Q: The target is an acylphosphatase from Conifers II: MTGPFAHNSVCKISLSSNFLSTLKMSSGSSSTSAKTVNVRVKGVVQGVFYRKWTAENAQQLGLKGWVRNRRDGTVEAVISGDPKSVDDMLQRCKRGPPAAVVTGVDINPTQEAVGQTFDLKPTQ

The starting binder is a nanobody: EVQLVESGGGQVETGGSLRLSCQASGSISSIILEAWFRQRPGKEREFVATIFASNGATTYGSSVKGRFTISRDNAKSTVYLQMNSLKPEDTAVYYCYAGGPYSRSWGQGTQVTVSS

Here is the predicted structure of the unmutated complex.
Amino acid sequence: MTGPFAHNSVCKISLSSNFLSTLKMSSGSSSTSAKTVNVRVKGVVQGVFYRKWTAENAQQLGLKGWVRNRRDGTVEAVISGDPKSVDDMLQRCKRGPPAAVVTGVDINPTQEAVGQTFDLKPTQ
Amino acid sequence: EVQLVESGGGQVETGGSLRLSCQASGSISSIILEAWFRQRPGKEREFVATIFASNGATTYGSSVKGRFTISRDNAKSTVYLQMNSLKPEDTAVYYCYAGGPYSRSWGQGTQVTVSS
């Protein structure tokens, strides 16, 4: 007797009658080579929702780190995660939200430790 | 949507002045800031000046600071760029820009030519 789901579990069937072949390794085996960068965004980038926009985009991409306004008028961020996702975020930062006027983005590798979230930090 | 119409471009000698105008229409209450950009021959479009809709705060590109002034007439929904002490390197197509939370709007551009 073939139910509607019998065929769908064929790639998940492995050995021994109970097959959870889709188990993810949840402990500590990060896929190596996480990329972490410090970013300084120049232009008309404060007062235009840049920090909120950054945090929303970083969360969508699964990135960690933080963003803050600097007293020199720039936006500073540390962005960490999967290298392809970090590169995507960096391209987005060159445009920013629609009200932003980005005139430069300085990107530097860093080994700064980041938490498990993407945070908004106070202006410094 | 926001429509932007520039005017006031033209030809002027080195040391001269011009005033550009940009009239906005449509959904203008959504504008957070307005700006002027320019594209010089062989160069990418670059920032010139901005003005915030909420408080009138302004910012200028380093090459024009002290020579150019951005201002806004809210009653006419018009932004101006007063350009003084013009130099040949100011020759460009000047574009008006309006940025909102979700959208960008550009004017079609107006040519400024500064002859030596």

Numbering each chain sequentially, how does it sit?

A: The structures and binding outcomes here rest on computed predictions, not measurements. The binder covers two target loops. On one, its L33, F47, T50, F52 and T59 gather around target V44. On the other, its F37 and F47 meet V101, while its Y97, G100 and R104 hydrogen-bond to the backbone. Binder I32 bridges the loops at target F49 and A99.

Q: Consider T50F+R104V. In CDR2, T50 contacts target V44; in CDR3, R104 lies against target P98 and bonds to G96's backbone. Does predicted binding rise, fall or hold?

A: It falls sharply, and no reliable pose emerges. Valine cannot make that side-chain bond and phenylalanine may crowd the interface, but their effects are inseparable.

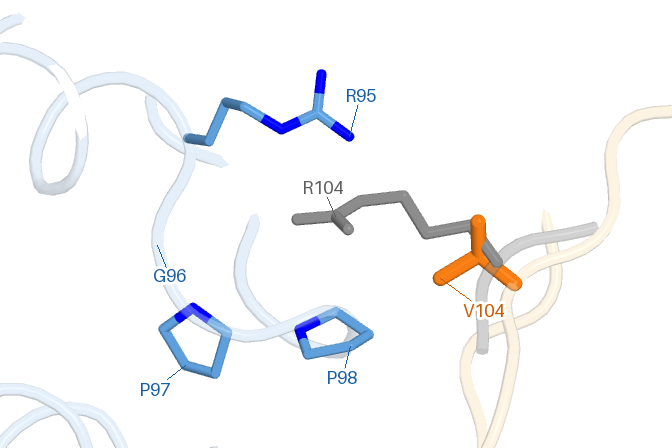
R104V on the parent's pose near target G96 and P98, with old side chains gray, new ones orange and target residues blue. These views use one predicted model apiece and draw its polar contacts as dashes; the description keeps to bonds found in a majority of the models.

Q: L33, in CDR1, contacts target V44; G100 shares a backbone bond with target A99; P101 grazes target P98. Is L33I+G100E+P101R worth synthesizing for tighter binding?

A: Likely yes: the predicted gain is large, and this becomes the parent. The pose shifts. I33 spans target V44 and A99, E100 makes little contact, and R101 reaches target F49 despite the positive K52 nearby. Arginine's long side chain may suit that aromatic ring.

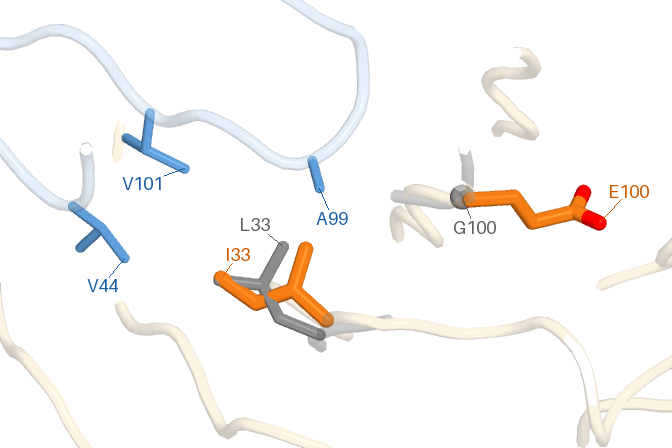
L33I and G100E beside target V44, A99 and V101.

Q: T50 now meets target V101, and R104 lies along target R95 and P98, still bonding to G96. Up, down or flat after T50H+R104A?

A: Flat, by prediction, so the parent stays. H50 contacts target V44 as I33 lets go, and A104 only brushes P98. Relieving repulsion from target R95 may offset arginine's lost contacts.

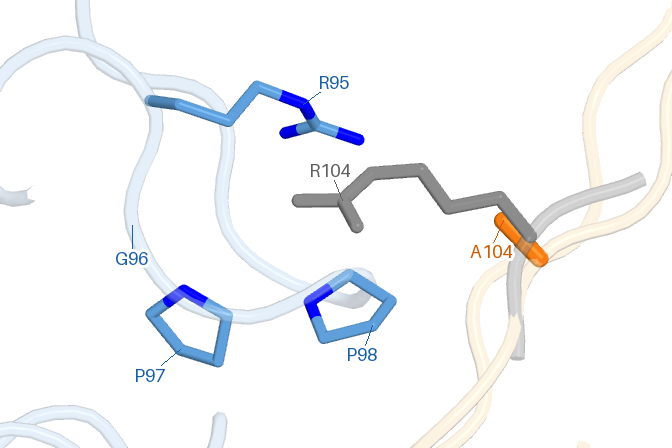
R104A beside target R95, G96 and P98.

Q: True or false: T50S+R101L+R104Q costs binding. It replaces the residues on target V101, F49 and P98, respectively.

A: True, the predicted loss is large, with no dependable pose. Removing both arginines may leave CDR3 poorly anchored.

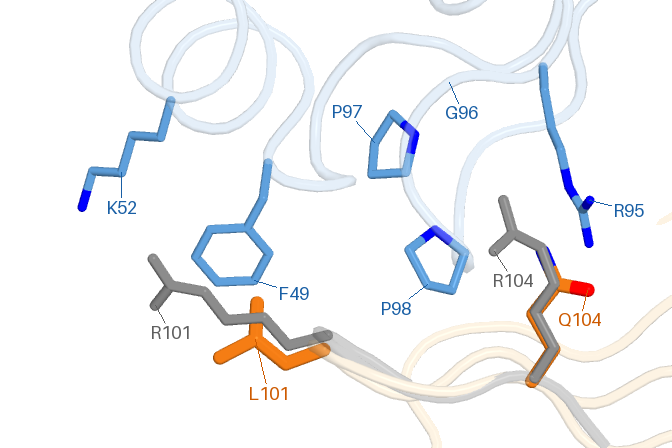
R104Q and R101L on the parent's pose near target F49 and P98.

Q: I33 spans target V44 and A99, and the arginines sit near positive target K52 and R95. With I33L+R101E+R104G, do we lose affinity?

A: Yes, predicted affinity drops steeply and the pose is uncertain. Removing like charges is apparently not enough, perhaps because the arginines' packing goes too.

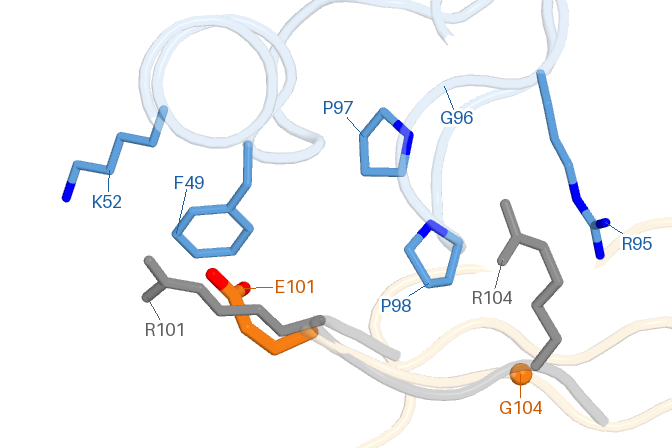
R101E and R104G on the parent's pose near target K52 and R95.

Q: Rate T50Y+R104Q, at the residues contacting target V101 and P98.

A: Very harmful, most likely. Y50 meets target V44, which I33 loses, and Q104 only skims R95 and P98. Trial 3 tolerates similar changes in contact, so they explain little.

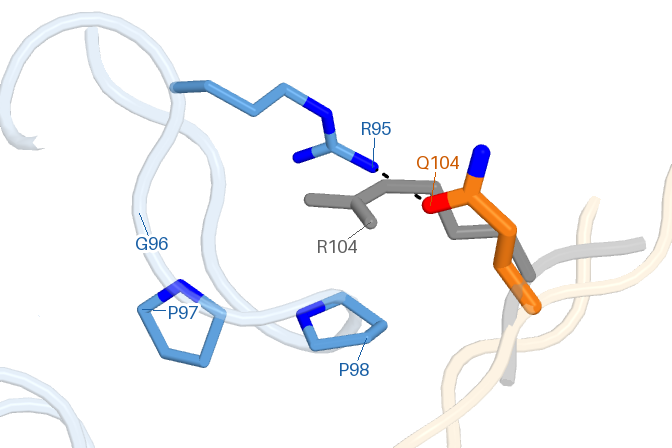
R104Q beside target R95 and P98.

Q: Consider I32L+R101V. Both old residues touch target F49, and I32 also touches A99. What happens to predicted binding?

A: It falls a long way. L32 keeps both contacts, but V101 of the binder merely grazes target P98, and I33 loses V44. Valine is probably too short to reach F49.

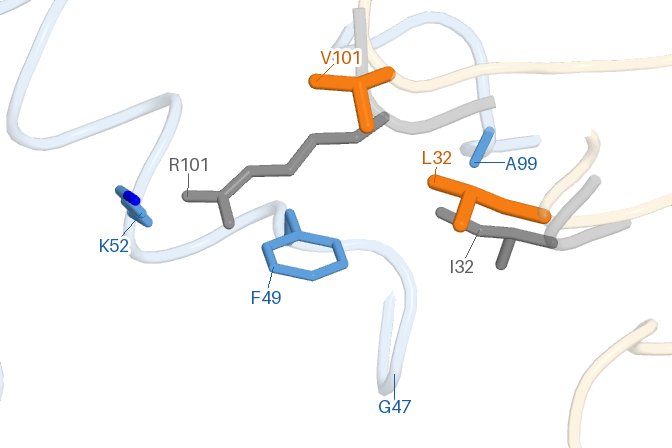
I32L and R101V beside target F49, K52 and A99.

Q: I32 sits on target F49 and A99, while CDR3's Y102 and S103 brush target P98. Is I32R+Y102F+S103A worth making?

A: No, it probably binds far worse, and no trustworthy pose appears. A charge in that nonpolar spot is a plausible cause.

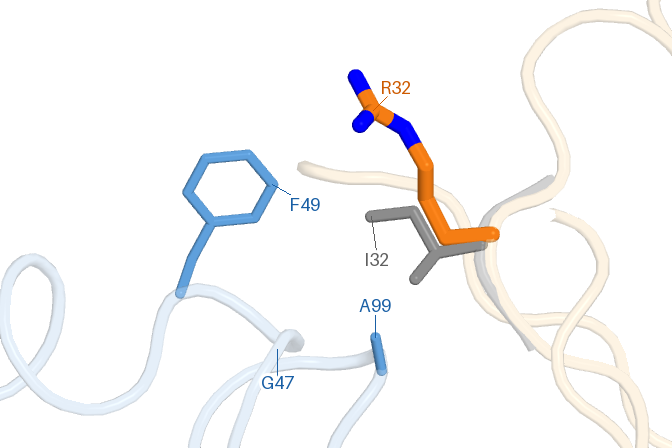
I32R on the parent's pose near target F49 and A99.

Q: I32L+R104K changes the bridge between target F49 and A99 and the bond to G96. Up, down or flat?

A: Far down in the prediction. The pose moves: L32 keeps only target F49, and K104 bonds to the backbone of target A100 instead. Preserving charge and hydrophobicity may not suffice when shape changes.

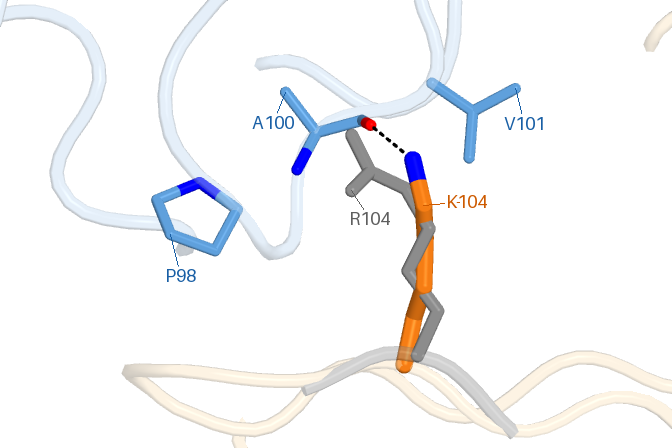
R104K near target P98 and A100, with the old binder laid onto the new pose.

Q: CDR2's F52 covers target V44 and V48, and E100 skims target P98 and A99. True or false: F52E+E100F costs binding.

A: True, predicted binding weakens. In a shifted pose, E52 bonds to target G47's backbone, while F100 adds little. That bond seems a poor substitute for the ring's nonpolar packing.

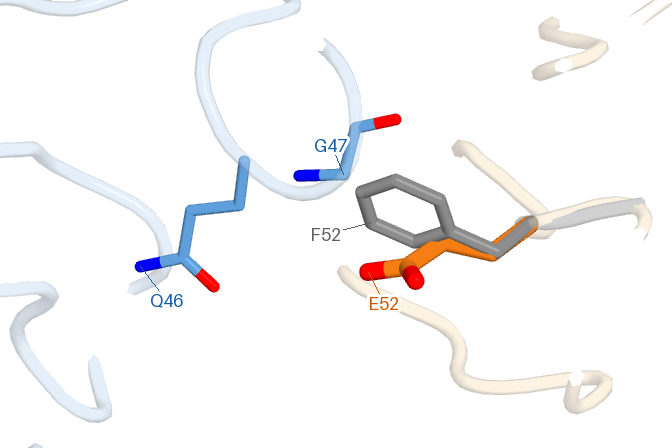
F52E near target Q46 and G47, with the old binder laid onto the new pose.

Q: F52D+G99I replaces that same ring and a CDR3 glycine just touching target P98 and A99. Do we lose affinity?

A: Yes, heavily by prediction, with no settled pose. Aspartate suits the valines poorly, and glycine's position may lack room for isoleucine.

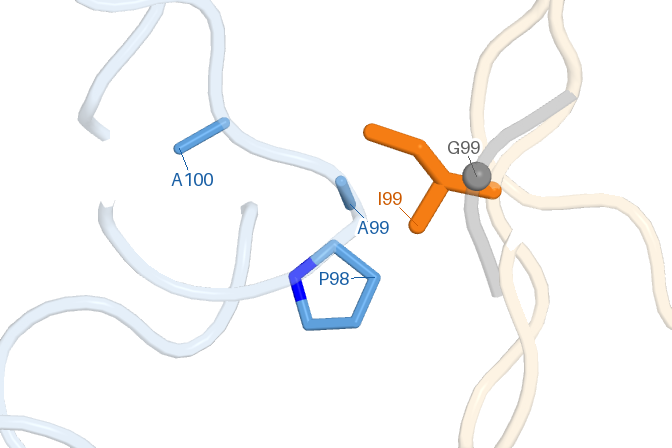
G99I on the parent's pose near target P98 and A99.

Q: Rate F52I+R104Q, where F52 covers the target's V44 and V48, and R104 bonds to its G96.

A: Harmful, most likely. The binder shifts, I52 contacts target G47 instead, and Q104 bonds to the backbone of target P98 and A100. Hydrophobicity alone may not replace the ring.

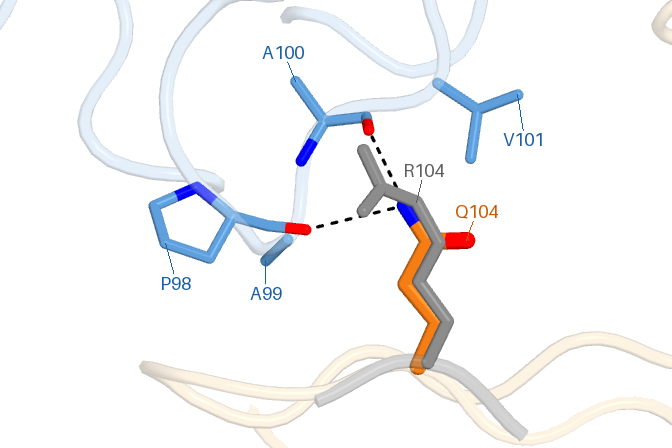
R104Q near target P98 and A100, with the old binder laid onto the new pose.

Q: Consider I33L+S54A+E100G. I33 contacts target V44 and A99, CDR2's S54 has no steady partner, and E100 skims target P98 and A99. Is binding raised, lowered or preserved?

A: It is predicted to be preserved, and the parent stays. L33 and G100 touch lightly, and A54 stays clear. Undoing two of trial 2's mutations points to P101R as the source of that gain, though S54A clouds the comparison.

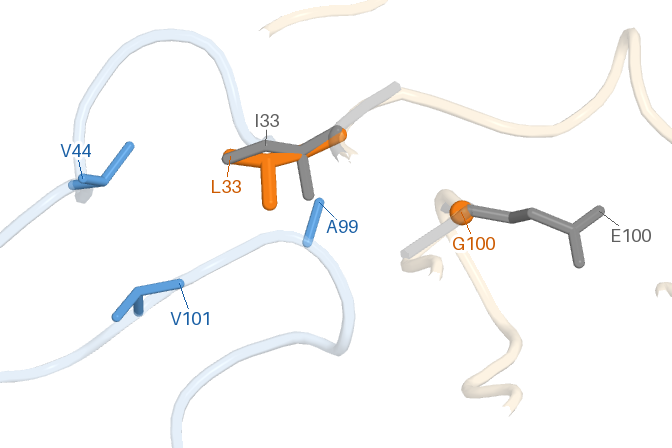
I33L and E100G beside target V44, A99 and V101.

Q: T50 meets target V101, CDR2's T59 meets target V44, and Y97 bonds to target P98's backbone. Is T50I+T59N+Y97S worth synthesizing?

A: No, much weaker binding is expected. I50 keeps its contact, but N59 moves to target T103, S97 loses touch, and R104 leaves G96 as the pose shifts. Serine is probably too short for tyrosine's bond.

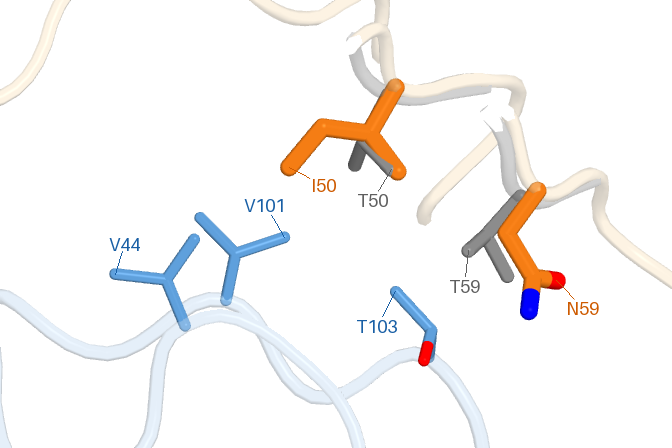
T50I and T59N near target V44, V101 and T103, with the old binder laid onto the new pose.

Q: I32 rests on target F49 and A99, and T50 on target V101. Up, down or flat after I32K+T50K?

A: Well down, by prediction, without a credible pose. Burying two charges against nonpolar residues is probably costly.

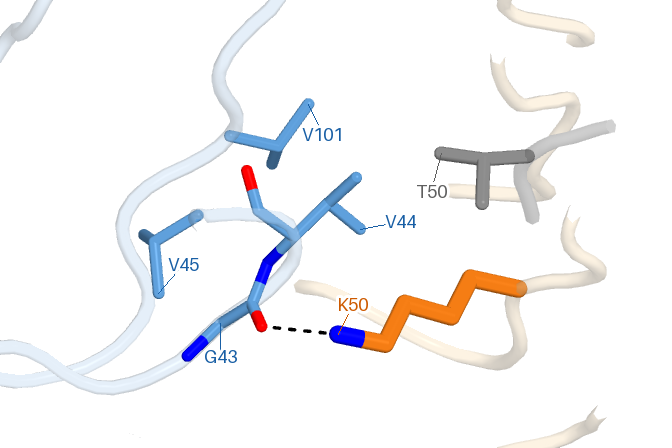
T50K on the parent's pose near target V44 and V101.

Q: F52 covers target V44 and V48; G99 and Y102 graze target P98. True or false: F52I+G99Y+Y102D costs binding.

A: True, the computed loss is severe and the pose unresolved. Beyond losing F52's ring, replacing glycine may distort CDR3.

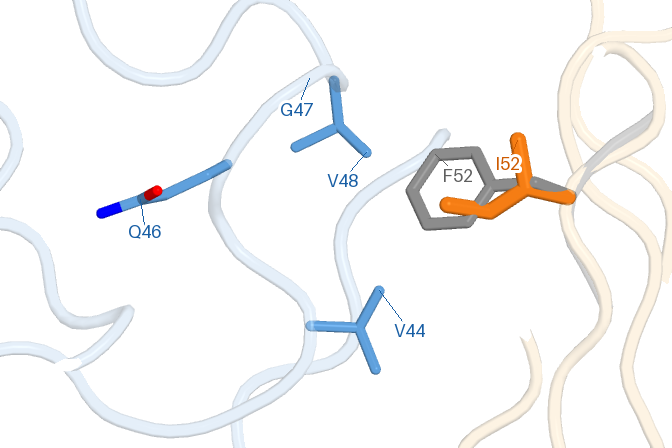
F52I on the parent's pose near target V44 and V48.

Q: Y97 bonds to target P98, G99 brushes it, and R101 lies on target F49. Does Y97L+G99R+R101Y lose affinity?

A: Yes, a great deal in the model, which finds no convincing pose. Leucine lacks tyrosine's hydroxyl, though any of the three could be responsible.

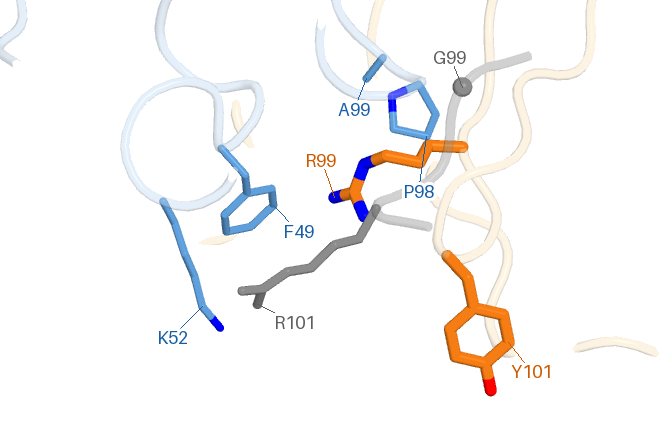
R101Y and G99R on the parent's pose near target F49, P98 and A99.

Q: Rate E34M+S103Q. CDR1's E34 has no steady target contact, and S103 grazes target P98.

A: Beneficial, most likely, and it becomes the parent. M34 still has no steady partner and Q103 only grazes P98, so their contacts don't explain the gain. Elsewhere, R101 now forms a salt bridge with target E56.

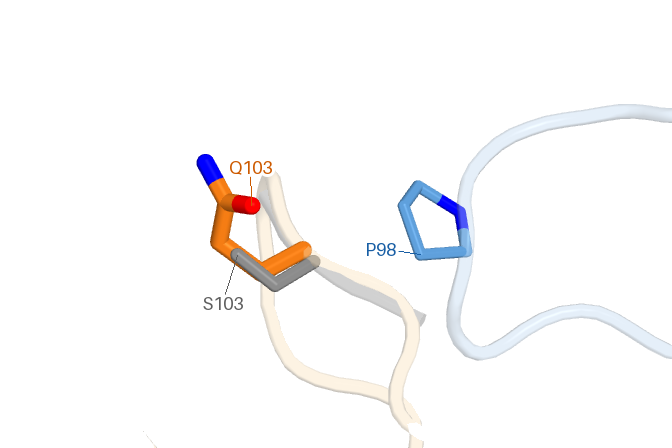
S103Q beside target P98.

Q: Which design is best overall?

A: That one, carrying L33I+E34M+G100E+P101R+S103Q and predicted to bind far better than the start: EVQLVESGGGQVETGGSLRLSCQASGSISSIIIMAWFRQRPGKEREFVATIFASNGATTYGSSVKGRFTISRDNAKSTVYLQMNSLKPEDTAVYYCYAGERYQRSWGQGTQVTVSS

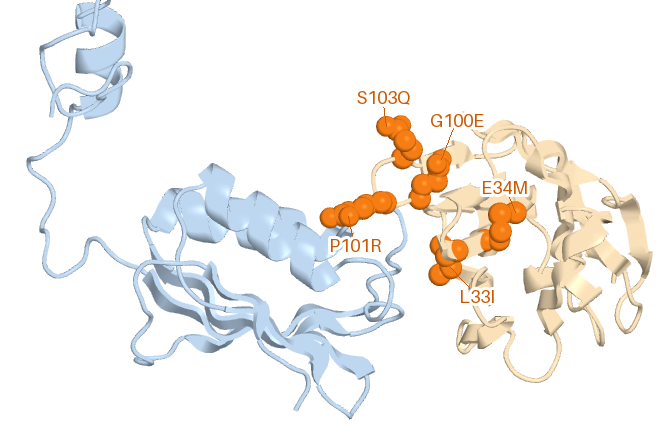
The final complex, target pale blue and binder pale orange, with side chains changed from the start as orange spheres.

Q: What does this target want from a binder?

A: The predictions favor nonpolar packing on its loops: binder I32 on target F49 and A99, isoleucine or leucine at binder 33, F52's ring and T59 on target V44, and framework F37 and F47 on target V101. They favor binder Y97 bonding to target P98's backbone, and arginine at binder 101 reaching target F49 and E56. Binder R104 bonds to target G96, although alanine is tolerated alongside T50H.

They disfavor charges at binder 32 and 52, larger residues replacing G99, and losing Y97 or R101. At binder 50, only threonine and histidine hold up. Every trial combines mutations, so these single-position preferences remain inferences.